Mutating a minibinder against a Hymenobacter DUF1851 protein

The target is a DUF1851 domain-containing protein from Hymenobacter sp.

Target sequence: MKDFLAAYHPEPTAAIAPTQLAQYQSALPAEVLTLWQEHGFCQFNGGLLRLVDPALYRPALTQWLGGERPHYVPFALSAFGDLFYYRRLTETDADVCLLDPHYRRVATCAWSAADFFTDYLLDEEVREDVLRESLAEEAKAALGPLAPNEIFCFTPALALGGAEELAYLTKGDAPTHLQLLFGLIQ

Starting binder sequence: MLSEEEFLELYIELKKLVSEMEELWKELREAEERGDREAVAEILREIEETRKKYQETHNKYMSR

Predicted complex (target, then binder):
Amino acid sequence: MKDFLAAYHPEPTAAIAPTQLAQYQSALPAEVLTLWQEHGFCQFNGGLLRLVDPALYRPALTQWLGGERPHYVPFALSAFGDLFYYRRLTETDADVCLLDPHYRRVATCAWSAADFFTDYLLDEEVREDVLRESLAEEAKAALGPLAPNEIFCFTPALALGGAEELAYLTKGDAPTHLQLLFGLIQ
Amino acid sequence: MLSEEEFLELYIELKKLVSEMEELWKELREAEERGDREAVAEILREIEETRKKYQETHNKYMSR
């Protein structure tokens, strides 16, 4: 976790209530719970990555996965609306997955929360290709900082023939955008 | 603040704009294959106009 925090600088965006923390005690990995205890719901590097309230994103996850998944918990969001979720498979096996709304796909990112924070998120290809770090820096300079739960939106969406270009970016509410993309990409 | 009816109208407009973009890309591909440079330039202008309408409509949809 020290290497993660050296690369990803936390900024608190909202406090987490003790009841919320207790609610997720057995549902989320220690790495997430510790970050929540120390920083709350927070963003890193100006919104490149956010730790989010799972309750706000569970409706989108349920919609995109085609049904409820009680043991899947969304917990992190990219600057562009990629949604990371913790997937408990058995009592001893859990991984971290990505819901990619831009190409309507899911992918396994890491086979543990530890590897997600200490390996996956530190990989240069992930930072540039999944998190789009260079484009996010340009977008923040041109459009201003992201508010909590706000993302940069491609207009039109990438799956609909859009392009990853600064001129085509706007800002919008992430839960709303995920709902919109689900409807449009079908 | 948008009403539910206004939300639906904007959503329907976005779907129409997506369909228009798809048709324009098809026309662009056909114009490129036949080497019609004048048609390519016109279709590219129409694509950019449609993209701007999409962005404006999207911004209204997101603004409620």

All structures and outcomes here are computed predictions, not laboratory measurements.

Round 1. Does the binder mutation N59P do anything to binding?

Result: Yes, it weakens predicted binding. N59, in the binder's second helix, hydrogen-bonds to target T170 and packs against it. Proline cannot donate that bond and tends to disrupt helices, which may be why the variant has no reliable pose.

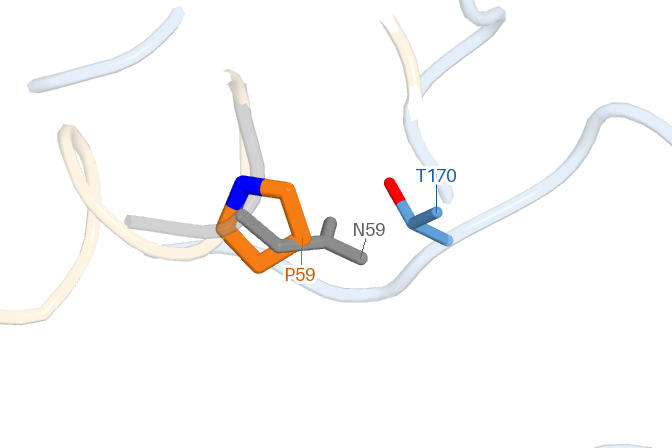
N59P beside target T170, with the old side chain gray, the new one orange and target residues blue. Each close-up shows one of several predicted models, with close polar atoms joined by dashes; the text follows the consensus of the predictions, so the two can differ.

Round 2. Does K15S with R64K leave binding unchanged?

Result: Yes, predicted binding is about the same. In the first helix, K15 only grazes target G183 and L184, and serine still grazes L184. At the binder's tail, lysine loses the hydrogen bond from R64 to target T176, while binder M62 gains contact with target L180. Neither original side chain seems essential here.

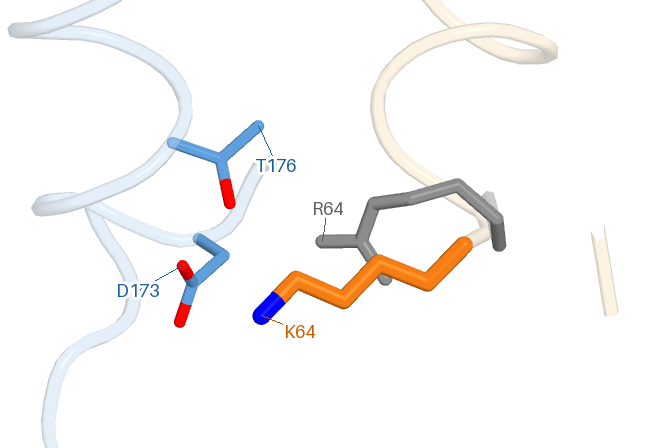
R64K with target D173 and T176.

Round 3. Would dropping R51I with Q55L from the panel mean missing a better binder?

Result: No, predicted binding declines. In the second helix, R51 rests against target P156 and Y168, and Q55 hydrogen-bonds to target T155. Both replacements are hydrophobic, and the variant cannot be placed with confidence. Lost reach or polarity could be responsible, at either position.

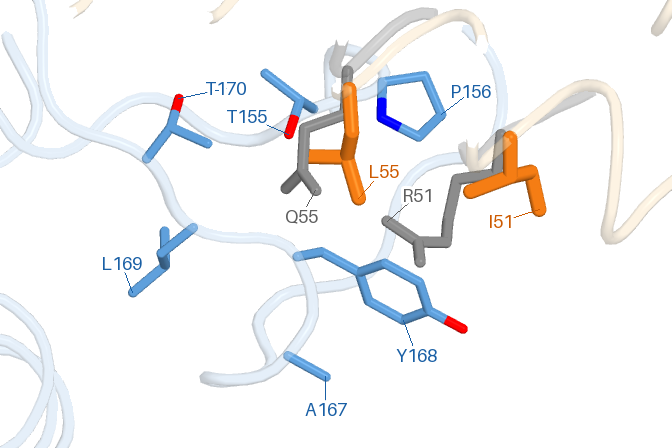
R51I and Q55L with target residues including T155, P156 and Y168.

Round 4. Does Y54F with Q55E outperform the baseline?

Result: No, it is predicted to underperform. Y54, in the second helix, lies against target loop residues T155 and P156. Phenylalanine keeps the ring but removes its hydroxyl, while glutamate puts a charge where Q55 meets target T155. Either might explain the uncertain pose.

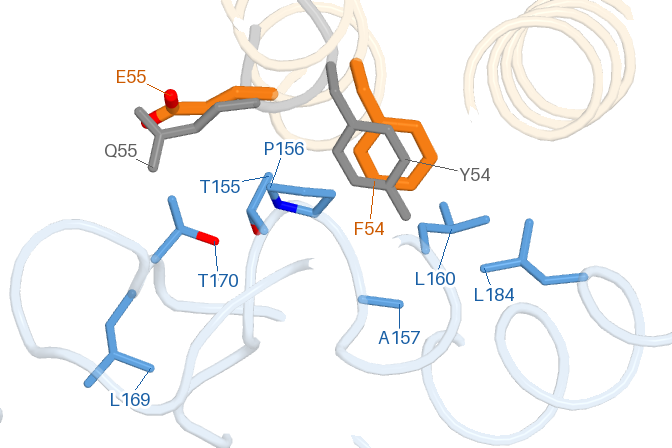
Y54F and Q55E with target residues including T155, P156 and T170.

Round 5. Does Y54W with N59W have any effect on binding?

Result: Yes, computed binding weakens. Bulky tryptophans replace the binder residues that meet target T155, P156 and T170, and no dependable pose emerges. Crowding is plausible, though it cannot be assigned to one site.

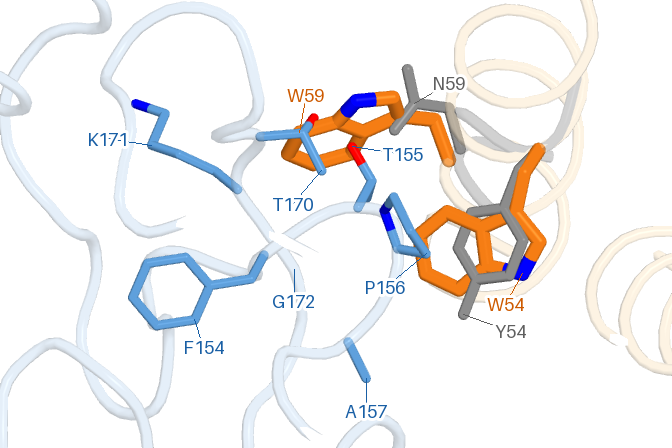
Y54W and N59W laid onto the earlier design's pose, with target residues including T155, P156 and T170.

Round 6. Is binding unchanged by V18F?

Result: No, predicted binding goes down. V18, in the first helix, makes a hydrophobic contact with target L160. Phenylalanine is also hydrophobic, yet leaves the binder's placement unresolved, suggesting too little room for a ring.

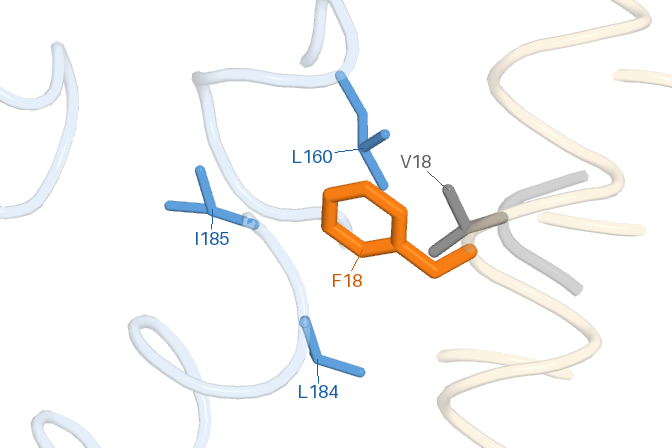
V18F with target L160, L184 and I185.

Round 7. Would skipping Q55A with H58Y mean missing a better binder?

Result: Yes, it is predicted to bind far better. H58, in the second helix, packs against target C153, T155 and H177 and hydrogen-bonds to H177. Tyrosine preserves all of this and also reaches target T170 and L180. Alanine gives up the hydrogen bond from Q55 to target T155, which it only brushes.

Elsewhere, binder F7 gains contact with target T176, Q179 and L180, while binder Y61 leaves target L180 and binder M62 leaves target H177. The longer ring probably fills the site better, perhaps helped by a smaller neighbour, but the mutations are not tested separately. Both enter the baseline.

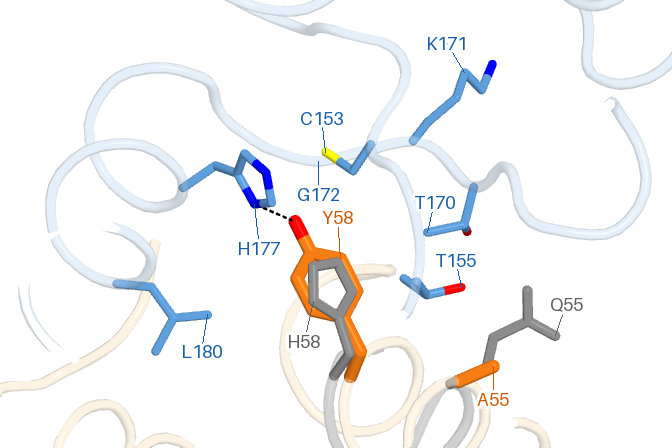
H58Y and Q55A with target residues including C153, T155, T170, H177 and L180.

Round 8. Does L14I with Y54E outperform the new baseline?

Result: No, its predicted binding is far worse, with no trustworthy pose. L14, in the first helix, sits against target L180 and L184, and isoleucine changes its branching. Glutamate replaces the ring covering target T155 and P156 with a charge. That looks the harsher change, although either could contribute.

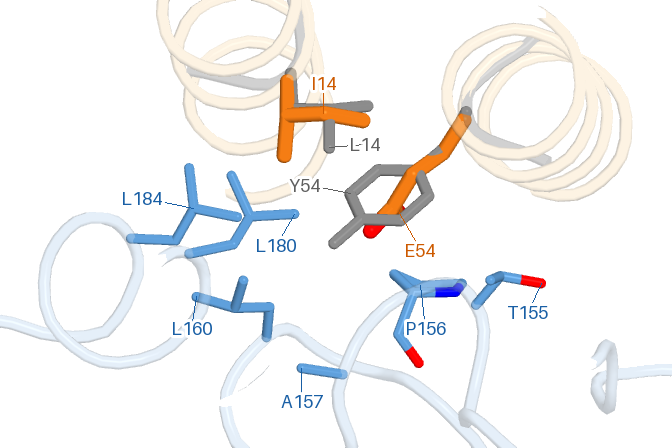
L14I and Y54E laid onto the earlier design's pose, with target residues including T155, P156, L180 and L184.

Round 9. Does E27Q with L44K do anything to binding?

Result: Not really, it is neutral in the prediction. Neither position 27 in the first helix nor position 44 in the second holds a steady target contact before or after, which likely explains the tolerance. The baseline stays.

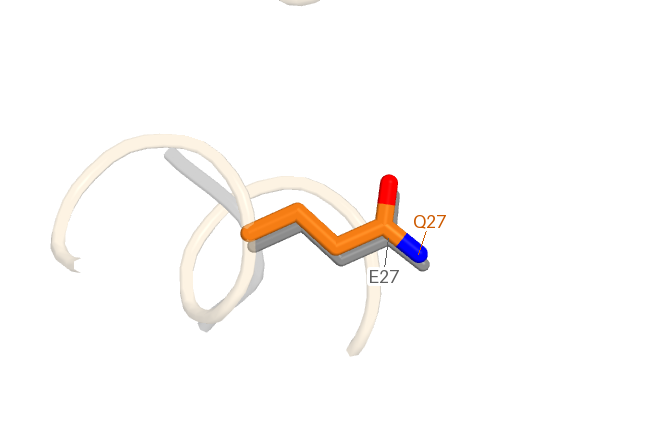
E27Q, with no target residue close enough to be drawn.

Round 10. Does M21L with W25Q leave binding as it is?

Result: No, modelled binding falls. In the first helix, M21 only skims target P156 and L160, whereas leucine packs against P156. W25 rests on target G161, which glutamine scarcely reaches. Binder F7 loses its target contacts, while binder K15, V18 and Y61 gain contacts along the target's G183, L184 and L180, respectively. Losing the broad tryptophan ring may outweigh those gains.

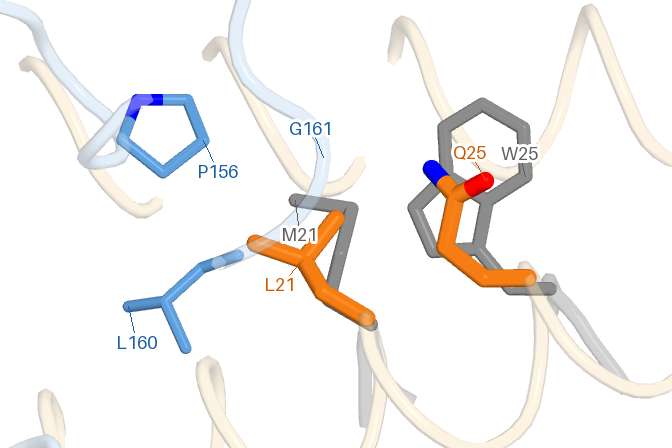
M21L and W25Q with target P156, L160 and G161.

Round 11. Would leaving out R51E with Y58L mean missing a better binder?

Result: No, predicted binding declines sharply. R51E reverses the charge beside target P156 and Y168. Y58L removes the ring spanning target C153, T155, T170 and L180, along with its hydrogen bond to target H177. Either loss could account for the lack of a credible pose.

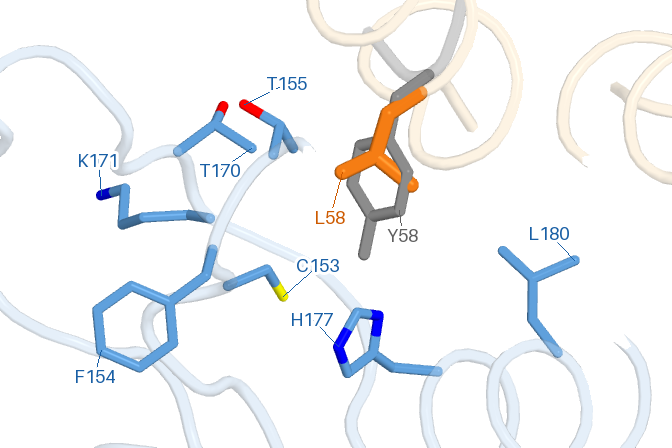
Y58L laid onto the earlier design's pose, with target residues including C153, T155, H177 and L180.

Round 12. Does Y11F with N59S outperform the baseline?

Result: Yes, it is predicted to outperform it. At position 11 in the first helix, phenylalanine keeps the packing against target L180, G183 and L184 but loses tyrosine's hydrogen bond to the G183 backbone. Serine likewise gives up the bond from N59 to target T170.

Meanwhile, binder K15 bonds to the backbone of target Q186, binder Y61 and M62 regain target L180 and H177, respectively, and binder F7 loses its contacts. A plain hydrophobic ring may let the helices settle more favorably. Both mutations are carried forward.

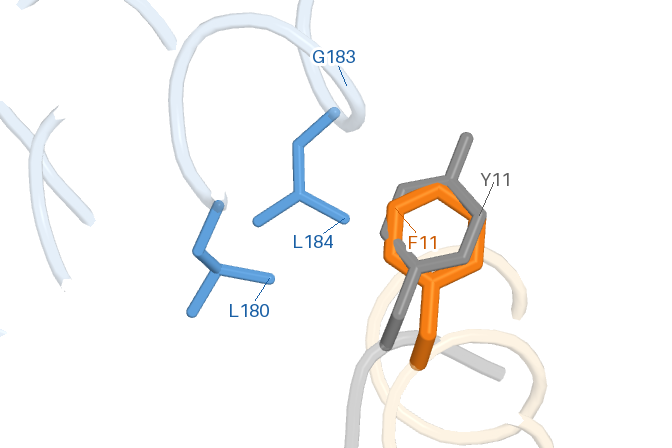
Y11F with target L180, G183 and L184.

Round 13. Does M21F affect binding at all?

Result: Yes, it weakens computed binding. Both side chains pack against target P156. Binder F7 regains its contacts, but binder K15 loses its bond to target Q186 and binder Y61 leaves target L180. The bulkier ring may shift how the binder sits.

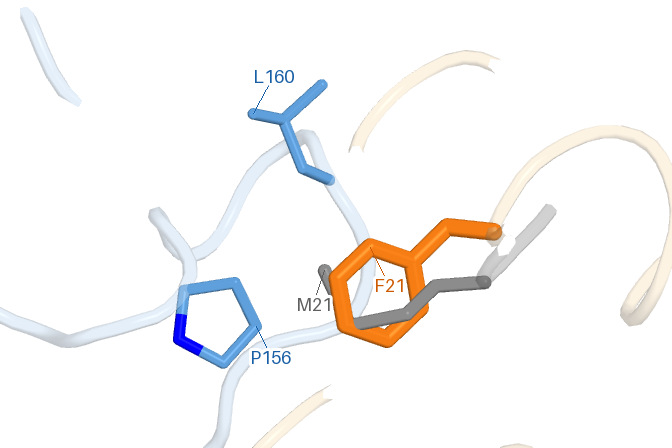
M21F with target P156 and L160.

Round 14. Does F11Y with M62D leave binding unchanged?

Result: No, predicted binding drops steeply, and the pose becomes uncertain. F11Y restores the hydroxyl near target G183. M62, late in the second helix, packs against target G172, T176 and H177, where a short, charged aspartate would probably fit poorly. This pairing cannot separate the two effects.

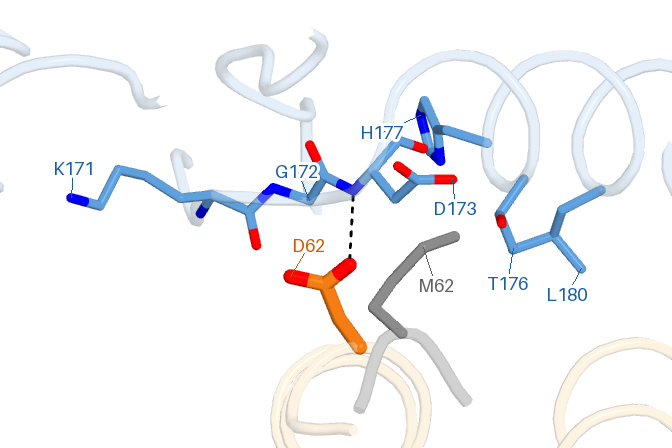
M62D with target residues including G172, T176 and H177.

Round 15. Would dropping L14G mean missing a better binder?

Result: No, it is predicted to bind far worse, with no settled placement. Glycine removes the side chain that meets target L180 and tends to destabilize helices, so both packing and the binder's fold may suffer.

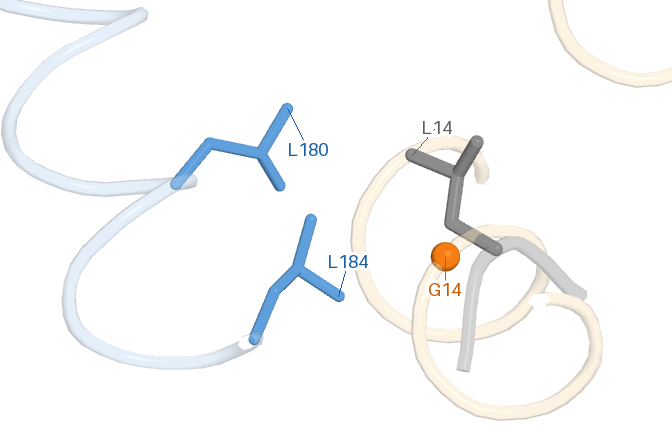
L14G with target L180 and L184.

Round 16. Does M21L alone outperform the baseline?

Result: Yes, predicted binding improves. Leucine keeps methionine's contact with target P156, and binder W25 now reaches P156 too, although binder K15 stops packing against target L184. Leucine may fit this loop more snugly than flexible methionine or bulky phenylalanine. This also points to W25Q as the liability in round 10, though the background differs. M21L joins the baseline.

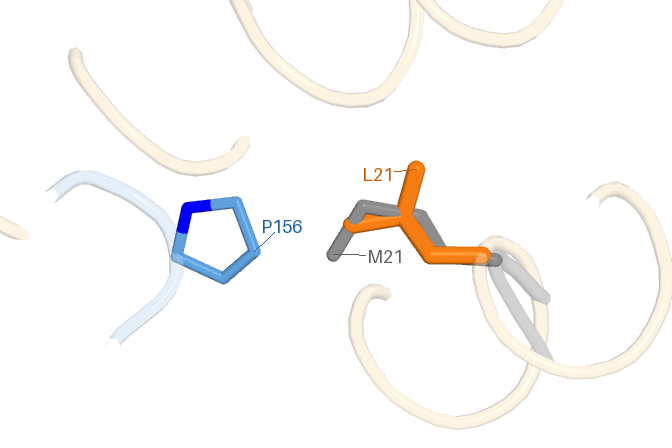
M21L with target P156.

Round 17. Does K15A do anything to binding?

Result: Yes, it greatly weakens predicted binding and leaves no convincing pose. In this baseline, K15 hydrogen-bonds to the backbone of target L184, which alanine's side chain cannot do. Serine was tolerated in round 2, when K15 only grazed the target, so the lysine's value seems to depend on the surrounding design.

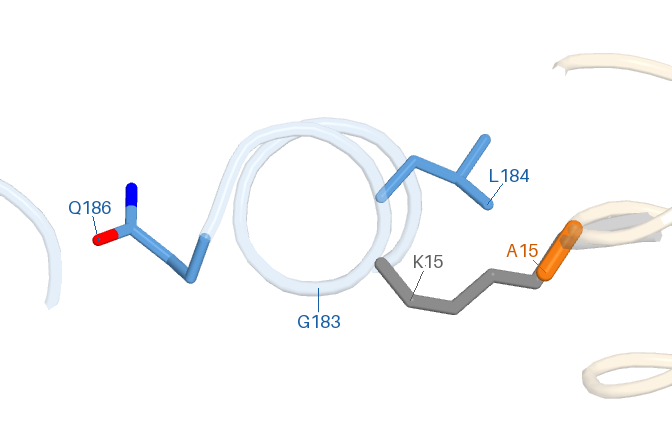
K15A with target G183, L184 and Q186.

Round 18. Is binding unchanged by F11Y with L21M?

Result: No, predicted binding falls a long way. These reversions alter the binder's packing against target L180, G183, L184 and P156, and no reliable pose is found. The variant differs from the round 12 design only by F11Y, suggesting that phenylalanine matters when S59 is present. The contacts do not explain why a hydroxyl tolerated earlier should cost so much.

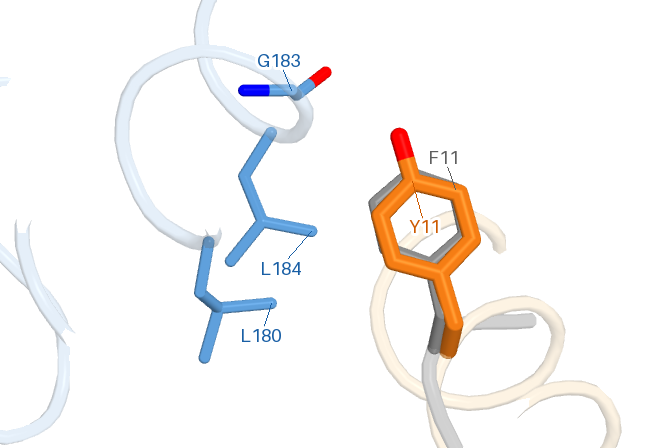
F11Y with target L180, G183 and L184.

The best design overall comes from round 16 and carries Y11F, M21L, Q55A, H58Y and N59S. Its interface is modelled with confidence, and it is predicted to bind far better than the start.

Final binder sequence: MLSEEEFLELFIELKKLVSELEELWKELREAEERGDREAVAEILREIEETRKKYAETYSKYMSR

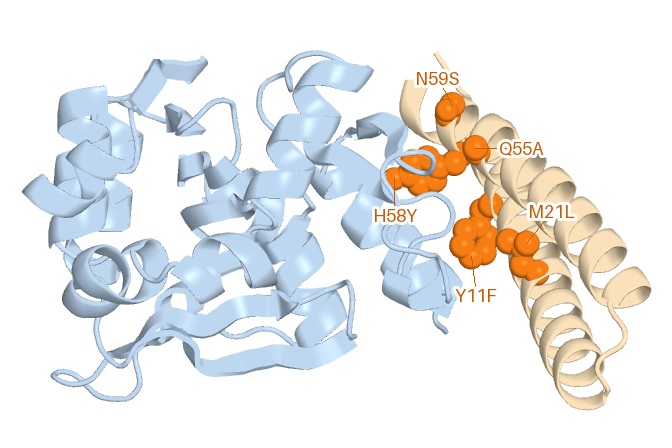
The whole final complex, with the target pale blue, the binder pale orange and side chains that differ from the start as orange spheres.

For this target, the predictions favor close hydrophobic packing with a few well-placed hydrogen bonds. On the binder's first helix, F11 and L14 cover the target helix around L180, with K15 bonding to the backbone of target L184. Compact V18, medium-sized L21 and broad W25 meet the target's P156, L160 and G161.

On the binder's second helix, the predictions favor a long polar R51, which ends up bonding to target T155, and Y54 over target T155 and P156. Y58 supplies both a ring and a bond to target H177, while Y61 and M62 cover target T176 and L180. Small residues at binder positions 55 and 59 accompany the gains, without evidence that either helps alone.

The predictions disfavor proline at binder position 59, glycine at 14, phenylalanine at 18 or 21, and alanine at 15 once that lysine is engaged. Acidic residues at 51, 54, 55 or 62 also look best avoided, though each is tested only alongside another mutation.